# Shaping a nanobody against tubulin-specific chaperone A

A tyrosine, with a broad ring and a polar tip, sits among the glutamates of one helix in our target, tubulin-specific chaperone A from Saccharomycetales. What should a nanobody offer such a surface?

Target sequence: MAPSQLEIKTKALGRLIKEESLYQDELKAQEAHVEQLKSSGADQYDLKKQVEVLDDTKNVIPEIRKKIDEAQQSLEEFLKEYQGTEDLTASKENIELAQKILK

Starting nanobody: EVQLVESGGGLVQPGGSLRLSCAASGFFFSFAYMSWVRQAPGKGLEWIGRILRSGSADYNPSLKSLVTISRDNSKNTLYLQMNSLRAEDTATYYCAKHAPGSYFSPGDLGALDYWGQGTTVTVSS

The predicted pose of the binder on its target:
Amino acid sequence: MAPSQLEIKTKALGRLIKEESLYQDELKAQEAHVEQLKSSGADQYDLKKQVEVLDDTKNVIPEIRKKIDEAQQSLEEFLKEYQGTEDLTASKENIELAQKILK
Amino acid sequence: EVQLVESGGGLVQPGGSLRLSCAASGFFFSFAYMSWVRQAPGKGLEWIGRILRSGSADYNPSLKSLVTISRDNSKNTLYLQMNSLRAEDTATYYCAKHAPGSYFSPGDLGALDYWGQGTTVTVSS
Repeated sequence: MAPSQLEIKTKALGRLIKEESLYQDELKAQEAHVEQLKSSGADQYDLKKQVEVLDDTKNVIPEIRKKIDEAQQSLEEFLKEYQGTEDLTASKENIELAQKILK
Repeated sequence: EVQLVESGGGLVQPGGSLRLSCAASGFFFSFAYMSWVRQAPGKGLEWIGRILRSGSADYNPSLKSLVTISRDNSKNTLYLQMNSLRAEDTATYYCAKHAPGSYFSPGDLGALDYWGQGTTVTVSS
């Protein structure tokens, strides 16, 4: 059975929300790790490499949030015209989560 | 679905060079960290290196002088350039994708959630 358009759009938004959460968790862990390296007097090359990873994570979060905004708008637009009988609980939950992430 | 397809393997003479490619689809390639891993016949997996989305790379220190990893985000393609190849570099070469949020340890093979089928490089006279 091919997934419905509702299912496709709902899961796409959900996947992006999950990825954003994982990168936020990774950002917190990377910040703590960098601070530990500084306080322990770690090698400057190793510290520089970990700071690069941290900066890269900071830069990806706004890009993922842009994708969340796009996916949320696509799902909301689809729901305006939806006349089917599928359960809308997951789609409404994902929209609410996306709105919380974005403001 | 995530797909990774390596290409560019083949027979090469000692001292030669080879560039491998990995075509990616089914995920946001530009967000992902990617790795190359190899397995010589009868041996375990050996991590070669990891590349960040920015193009900055971390390498296995034992291979750093022999390899260069690059990526082209506009073509969803990962590359491995190998130089001064030796018989011991004969292996199947895999590209692999890092799971989101698993970037602490560049050589942690457990952080790789999807793998290609591999391309075989044979270094022989």

That tyrosine is the target's Y23. Every structure and outcome here comes from computation, not measurement. Each step makes replacements in the parent, the best nanobody so far. At the outset, the parent has no reliable placement on the target.

## 1. S54→G and F104→M

What happens if we make S54→G in CDR2 and F104→M in CDR3? The ranking hardly moves, and the parent stays. Neither design settles into a pose, so there are no contacts to read.

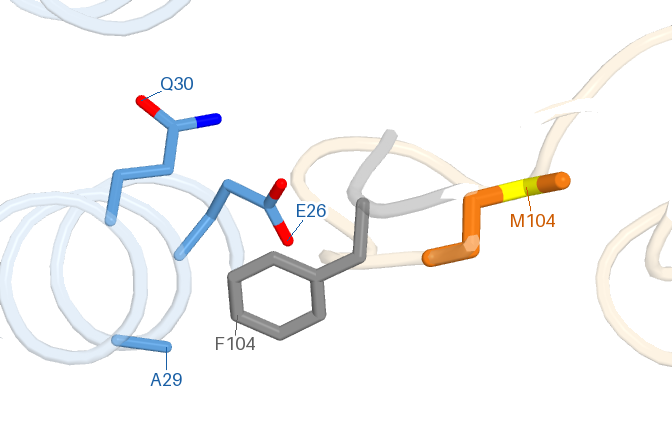
F104→M is shown with the old side chain gray, the new one orange, and target E26, A29 and Q30 blue. The close-ups each come from a single predicted structure, whose polar contacts are dashed; the text counts only contacts that most of the models share.

## 2. R50→L and G101→Y

Does removing a charge in CDR2 with R50→L, while adding a ring in CDR3 with G101→Y, make a difference? The design ranks about level, still without a dependable pose, and is set aside.

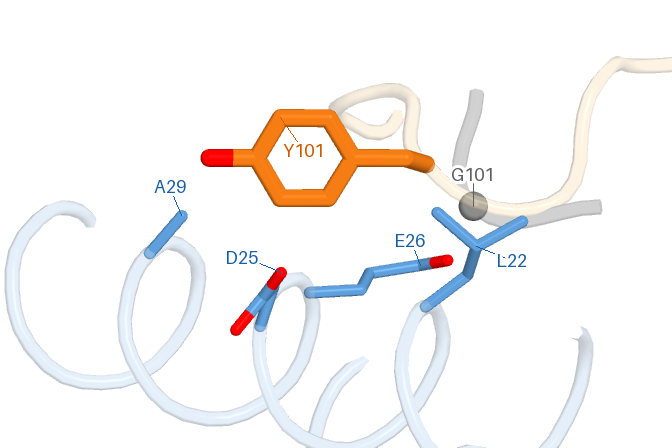
G101→Y appears with target L22, D25, E26 and A29.

## 3. S102→G

What about loosening CDR3 with S102→G alone? The rank is essentially unchanged and the placement remains uncertain, so we keep the serine.

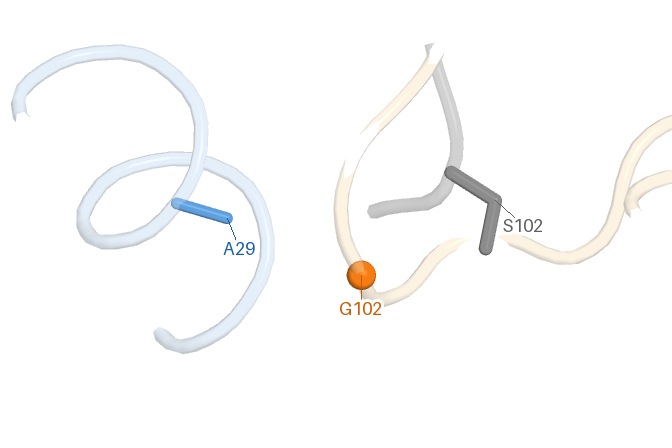
S102→G is drawn near target A29, with the old binder overlaid on the new pose.

## 4. F31→M and R53→E

How does F31→M in CDR1 fare alongside the charge reversal R53→E in CDR2? The pair ranks worse and is dropped. Glutamate might be repelled by this acidic target, but without a pose that is only a guess.

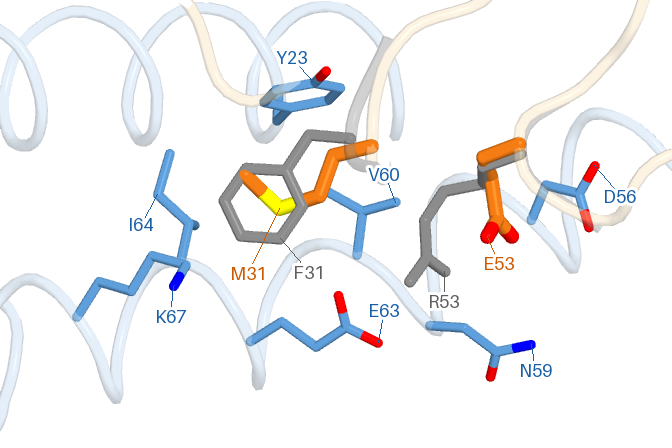
F31→M and R53→E appear with target residues including Y23, D56, V60 and I64.

## 5. D58→Q, Y103→M and F104→Y

Suppose we combine D58→Q in CDR2 with Y103→M and F104→Y in CDR3: what changes? Very little. The design roughly ties with the parent, remains unplaced and is not kept.

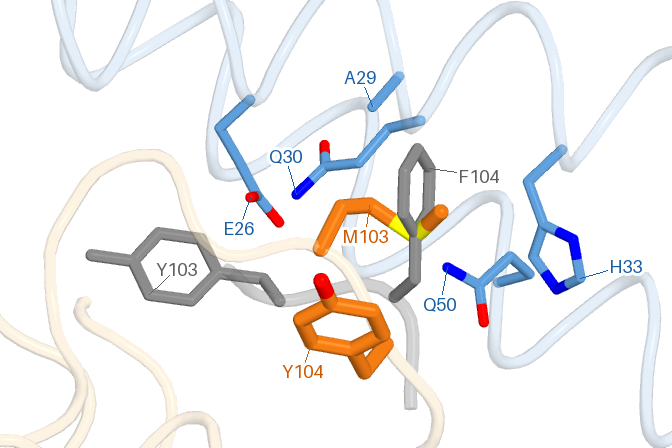
Y103→M and F104→Y are shown by target E26, Q30, H33 and Q50, with the old binder overlaid on the new pose.

## 6. P100→I and F104→H

What do P100→I and F104→H do for CDR3? This design ranks better and becomes the parent, and it has a credible pose. I100 rests against target L22 and Y23, while H104 makes no consistent contact. Isoleucine plausibly anchors the loop on that hydrophobic patch, although neither replacement is tested alone.

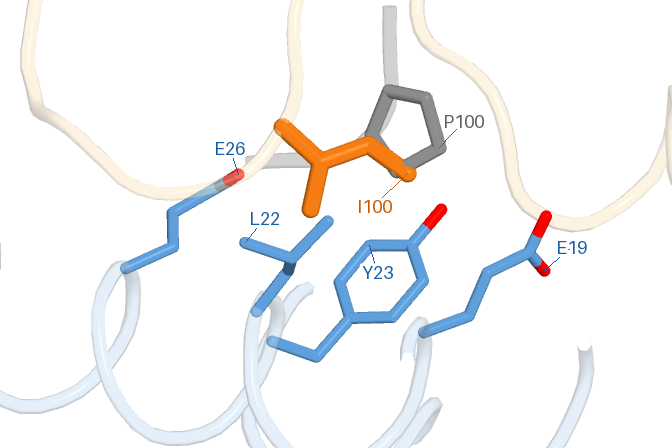
P100→I is drawn with target E19, L22, Y23 and E26.

## 7. F31→W, I100→L and S102→G

The binder's F31 lies against target V60, E63, I64 and K67, with a backbone hydrogen bond to Y23. I100 covers target L22 and Y23, and S102 grazes E26 and A29. What follows from F31→W, I100→L and S102→G?

The result ranks worse, and its pose becomes uncertain. Tryptophan may be too bulky, or leucine's branching may fit less well; we cannot separate the effects.

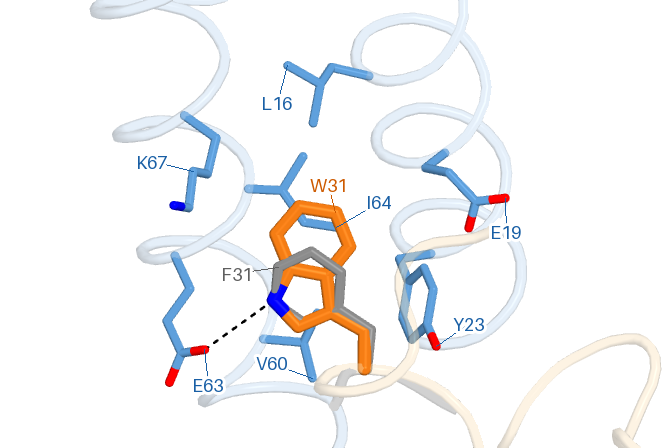
F31→W appears with target residues including Y23, V60, I64 and K67.

## 8. S56→H and Y103→S

In CDR2, S56 hydrogen-bonds to target E52. In CDR3, Y103 leans on target A29, H33 and Q50, also hydrogen-bonding to the last. Where do S56→H and Y103→S leave us?

With a worse rank and no trustworthy pose. Histidine may crowd a position that suits serine, while the new serine probably cannot cover what the ring does.

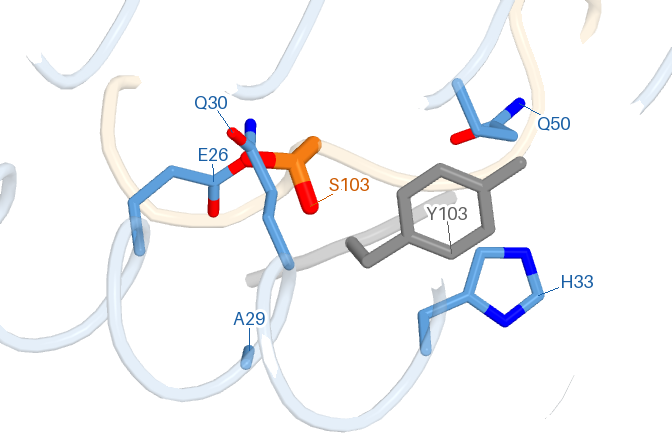
Y103→S is shown with target E26, A29, Q30, H33 and Q50.

## 9. F28→Y, F31→L and R50→Y

In CDR1, F28 meets target L16 and K67, and F31 occupies the patch around Y23 and I64. In CDR2, R50 only brushes target V53. How do F28→Y, F31→L and R50→Y compare?

They rank better, and all three carry forward. Y28 keeps the same partners. L31 retains target I64, K67 and the backbone bond to Y23, and Y50 presses against target V53. Nearby, binder L52 and R53 gain contacts with target D56, while binder D58 trades a salt bridge with K49 for a hydrogen bond to Y45. A closer fit of CDR2 may explain the gain, but the credit belongs to the set.

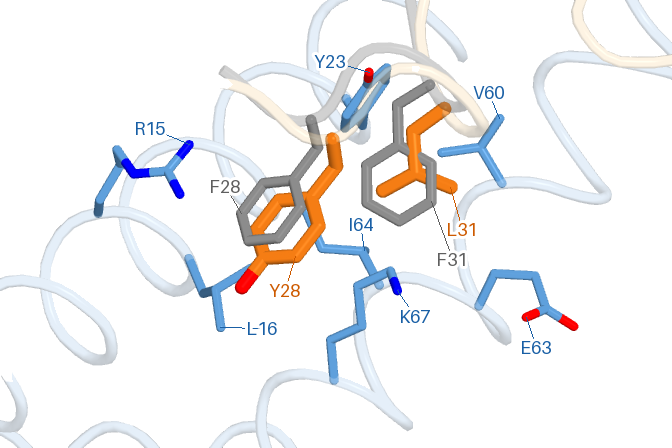
F31→L and F28→Y appear with target residues including L16, Y23, I64 and K67.

## 10. Y33→I

The binder's Y33, in CDR1, sits against target V53 and D56 and hydrogen-bonds to D56, T57 and the helix backbone. What happens with Y33→I?

The design ranks better and takes over as parent. I33 scarcely reaches target D56, but binder H104 now lies against target E26 and hydrogen-bonds to it. Perhaps the smaller side chain gives CDR3 room to settle. A residue rich in contacts can still be worth replacing.

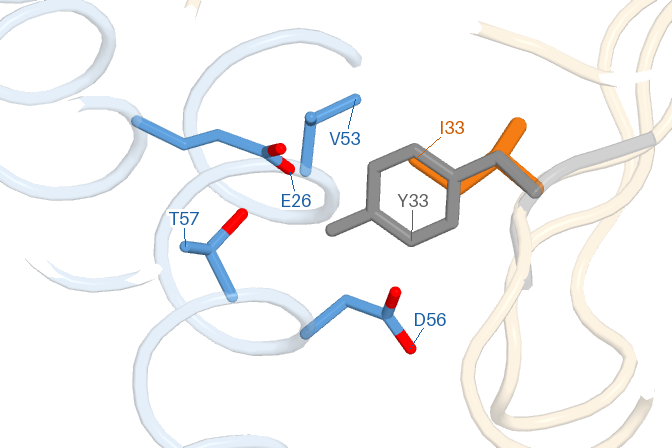
Y33→I is drawn with target E26, V53, D56 and T57.

## 11. P106→E

P106 in CDR3 just skims target Q50. Does P106→E matter?

It does: the variant ranks worse. The glutamate finds no lasting partner, and binder D58 loses its bond to target Y45. Proline's rigidity may help shape the loop even with little direct contact.

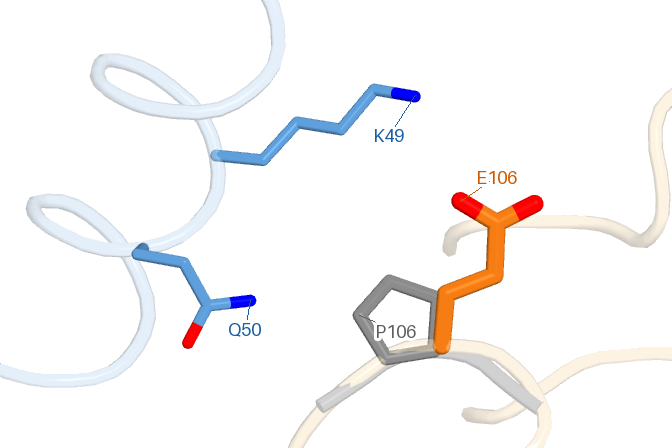
P106→E appears with target K49 and Q50.

## 12. Y50→R, R53→Y and H104→G

Binder Y50 now lightly touches target K49, Q50 and V53. R53 forms salt bridges with target E26 and D56 and lies along V60, while H104 engages E26, Q30, Q50 and V53. What comes of Y50→R, R53→Y and H104→G?

The ranking is far worse. Y53 still meets target D56 and V60 but forms no salt bridges, R50 grazes V53, and G104 has no stable contact. CDR2 also loses its hold on target E52 and Y45, though binder S54 gains a bond to D56. Dismantling the network around target E26 is a likely contributor.

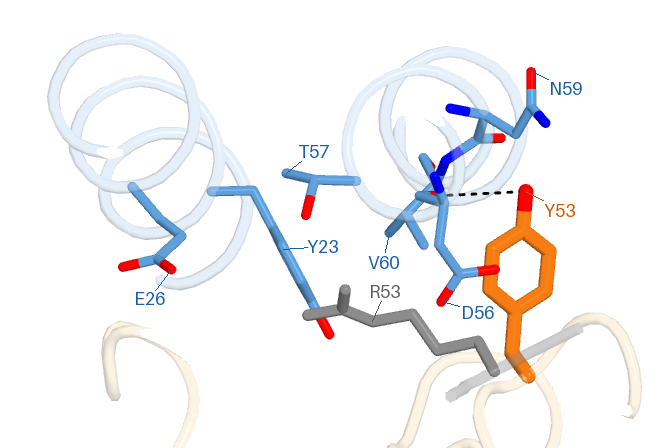
R53→Y is shown with target residues including E26, D56 and V60.

## 13. G101→V, Y103→N and S105→T

Along CDR3, G101 makes a backbone hydrogen bond to target E26, Y103 covers A29, Q30 and H33, and S105 brushes Q50. How does the loop take G101→V, Y103→N and S105→T?

This version ranks worse. V101 reaches target L22, but N103 and T105 make only glancing contacts. Target E26 loses its bonds to binder R53 and H104, which may outweigh the new hydrophobic contact.

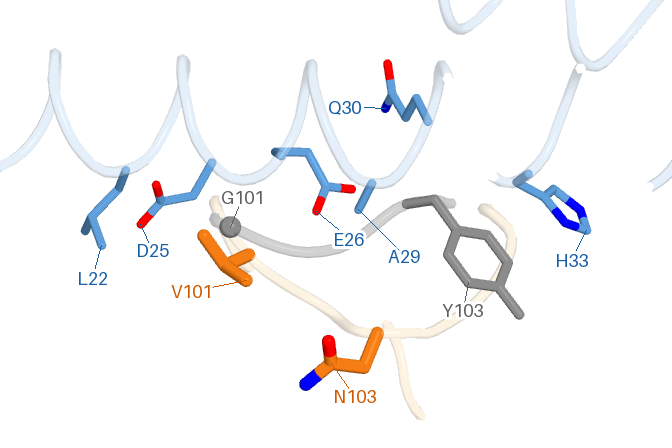
G101→V and Y103→N appear with target residues including L22, E26, A29 and H33.

## 14. D58→G

The binder's D58 hydrogen-bonds to target Y45 and rests against K49. What is the effect of D58→G alone?

It ranks far worse. Glycine holds neither partner, and in CDR3, Y103 leaves target A29 and Q30 while H104 loses its bond to Q30. This aspartate appears to steady the interface well beyond its own loop.

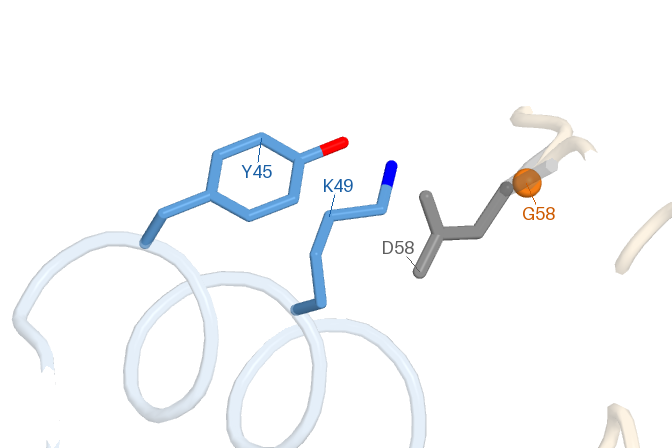
D58→G is drawn with target Y45 and K49.

## 15. L52→R

L52 in CDR2 nestles against target E52, V53 and D56. With two acids there, how does L52→R do?

Far worse than the parent. Arginine does form a salt bridge with target E52 and keeps V53 and D56. However, binder S56 loses its bond to E52, and D58 loses Y45 and K49. The longer side chain seems to gain its partner at its neighbours' expense.

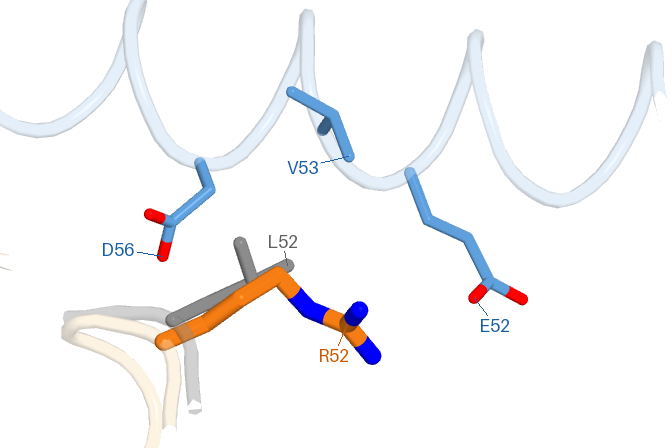
L52→R appears with target E52, V53 and D56.

## 16. R53→G and D58→P

Binder R53 bridges target E26 and D56, and D58 holds target Y45 and K49. What if we make R53→G and D58→P?

The design ranks far worse and can no longer be placed reliably. Removing both charged side chains probably unseats CDR2, and proline may also distort its backbone.

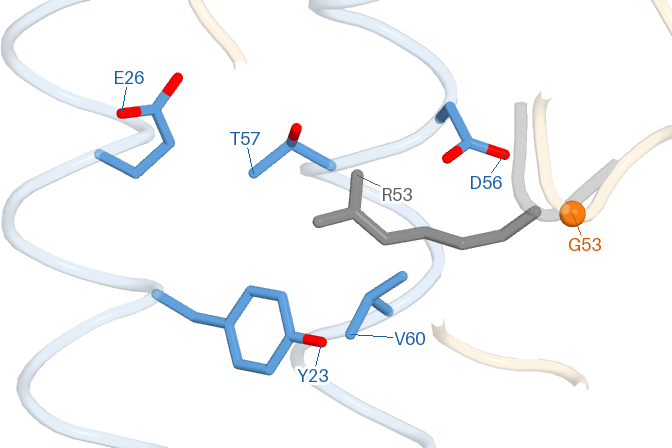
R53→G is shown with target Y23, E26, D56, T57 and V60.

## 17. D58→I and G101→V

With binder D58 bonded to target Y45, and G101 to target E26, what do the hydrophobic replacements D58→I and G101→V bring?

A far worse rank. I58 merely grazes target K49, as V101 does E26. Binder R53 loses its salt bridge to E26, and Y103 slips off A29 and Q30. That bridge disappears in both designs containing V101, suggesting that valine crowds it, though this replacement is never isolated.

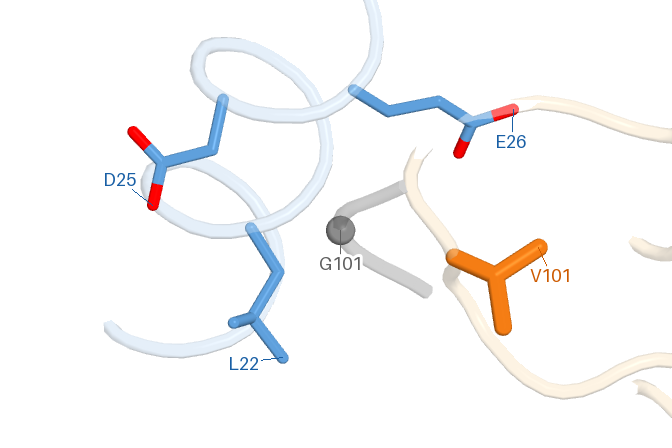
G101→V is drawn with target L22, D25 and E26.

## What does this target want?

The best design comes from step 10 and carries F28→Y, F31→L, Y33→I, R50→Y, P100→I and F104→H. It ranks far better than the start, with a confidently predicted interface.

Final nanobody: EVQLVESGGGLVQPGGSLRLSCAASGFYFSLAIMSWVRQAPGKGLEWIGYILRSGSADYNPSLKSLVTISRDNSKNTLYLQMNSLRAEDTATYYCAKHAIGSYHSPGDLGALDYWGQGTTVTVSS

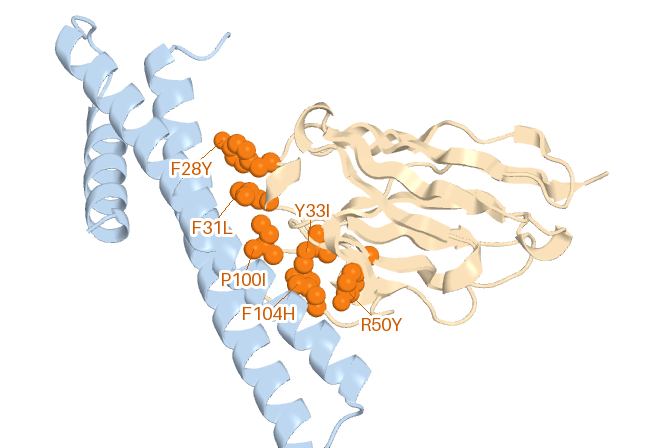
The final complex shows the target in pale blue and the binder in pale orange, with side chains that differ from the start as orange spheres.

The predictions favor hydrophobic side chains around target Y23, supplied by binder L31 and I100. Aromatic rings extend the interface, with binder Y28 on target L16 and K67, and Y103 on A29, Q30 and H33. At target E26 they favor a polar network: binder R53, which also bridges to D56, together with H104 and the backbone of G101. Most of these assignments rest on combined replacements.

Single replacements give clearer preferences in the binder: aspartate over glycine at 58, facing target Y45; leucine over arginine at 52, leaving S56 bonded to target E52; isoleucine over tyrosine at 33; and proline over glutamate at 106. The predictions argue against stripping out R53 or D58, crowding target E26, or adding a salt bridge that displaces established contacts.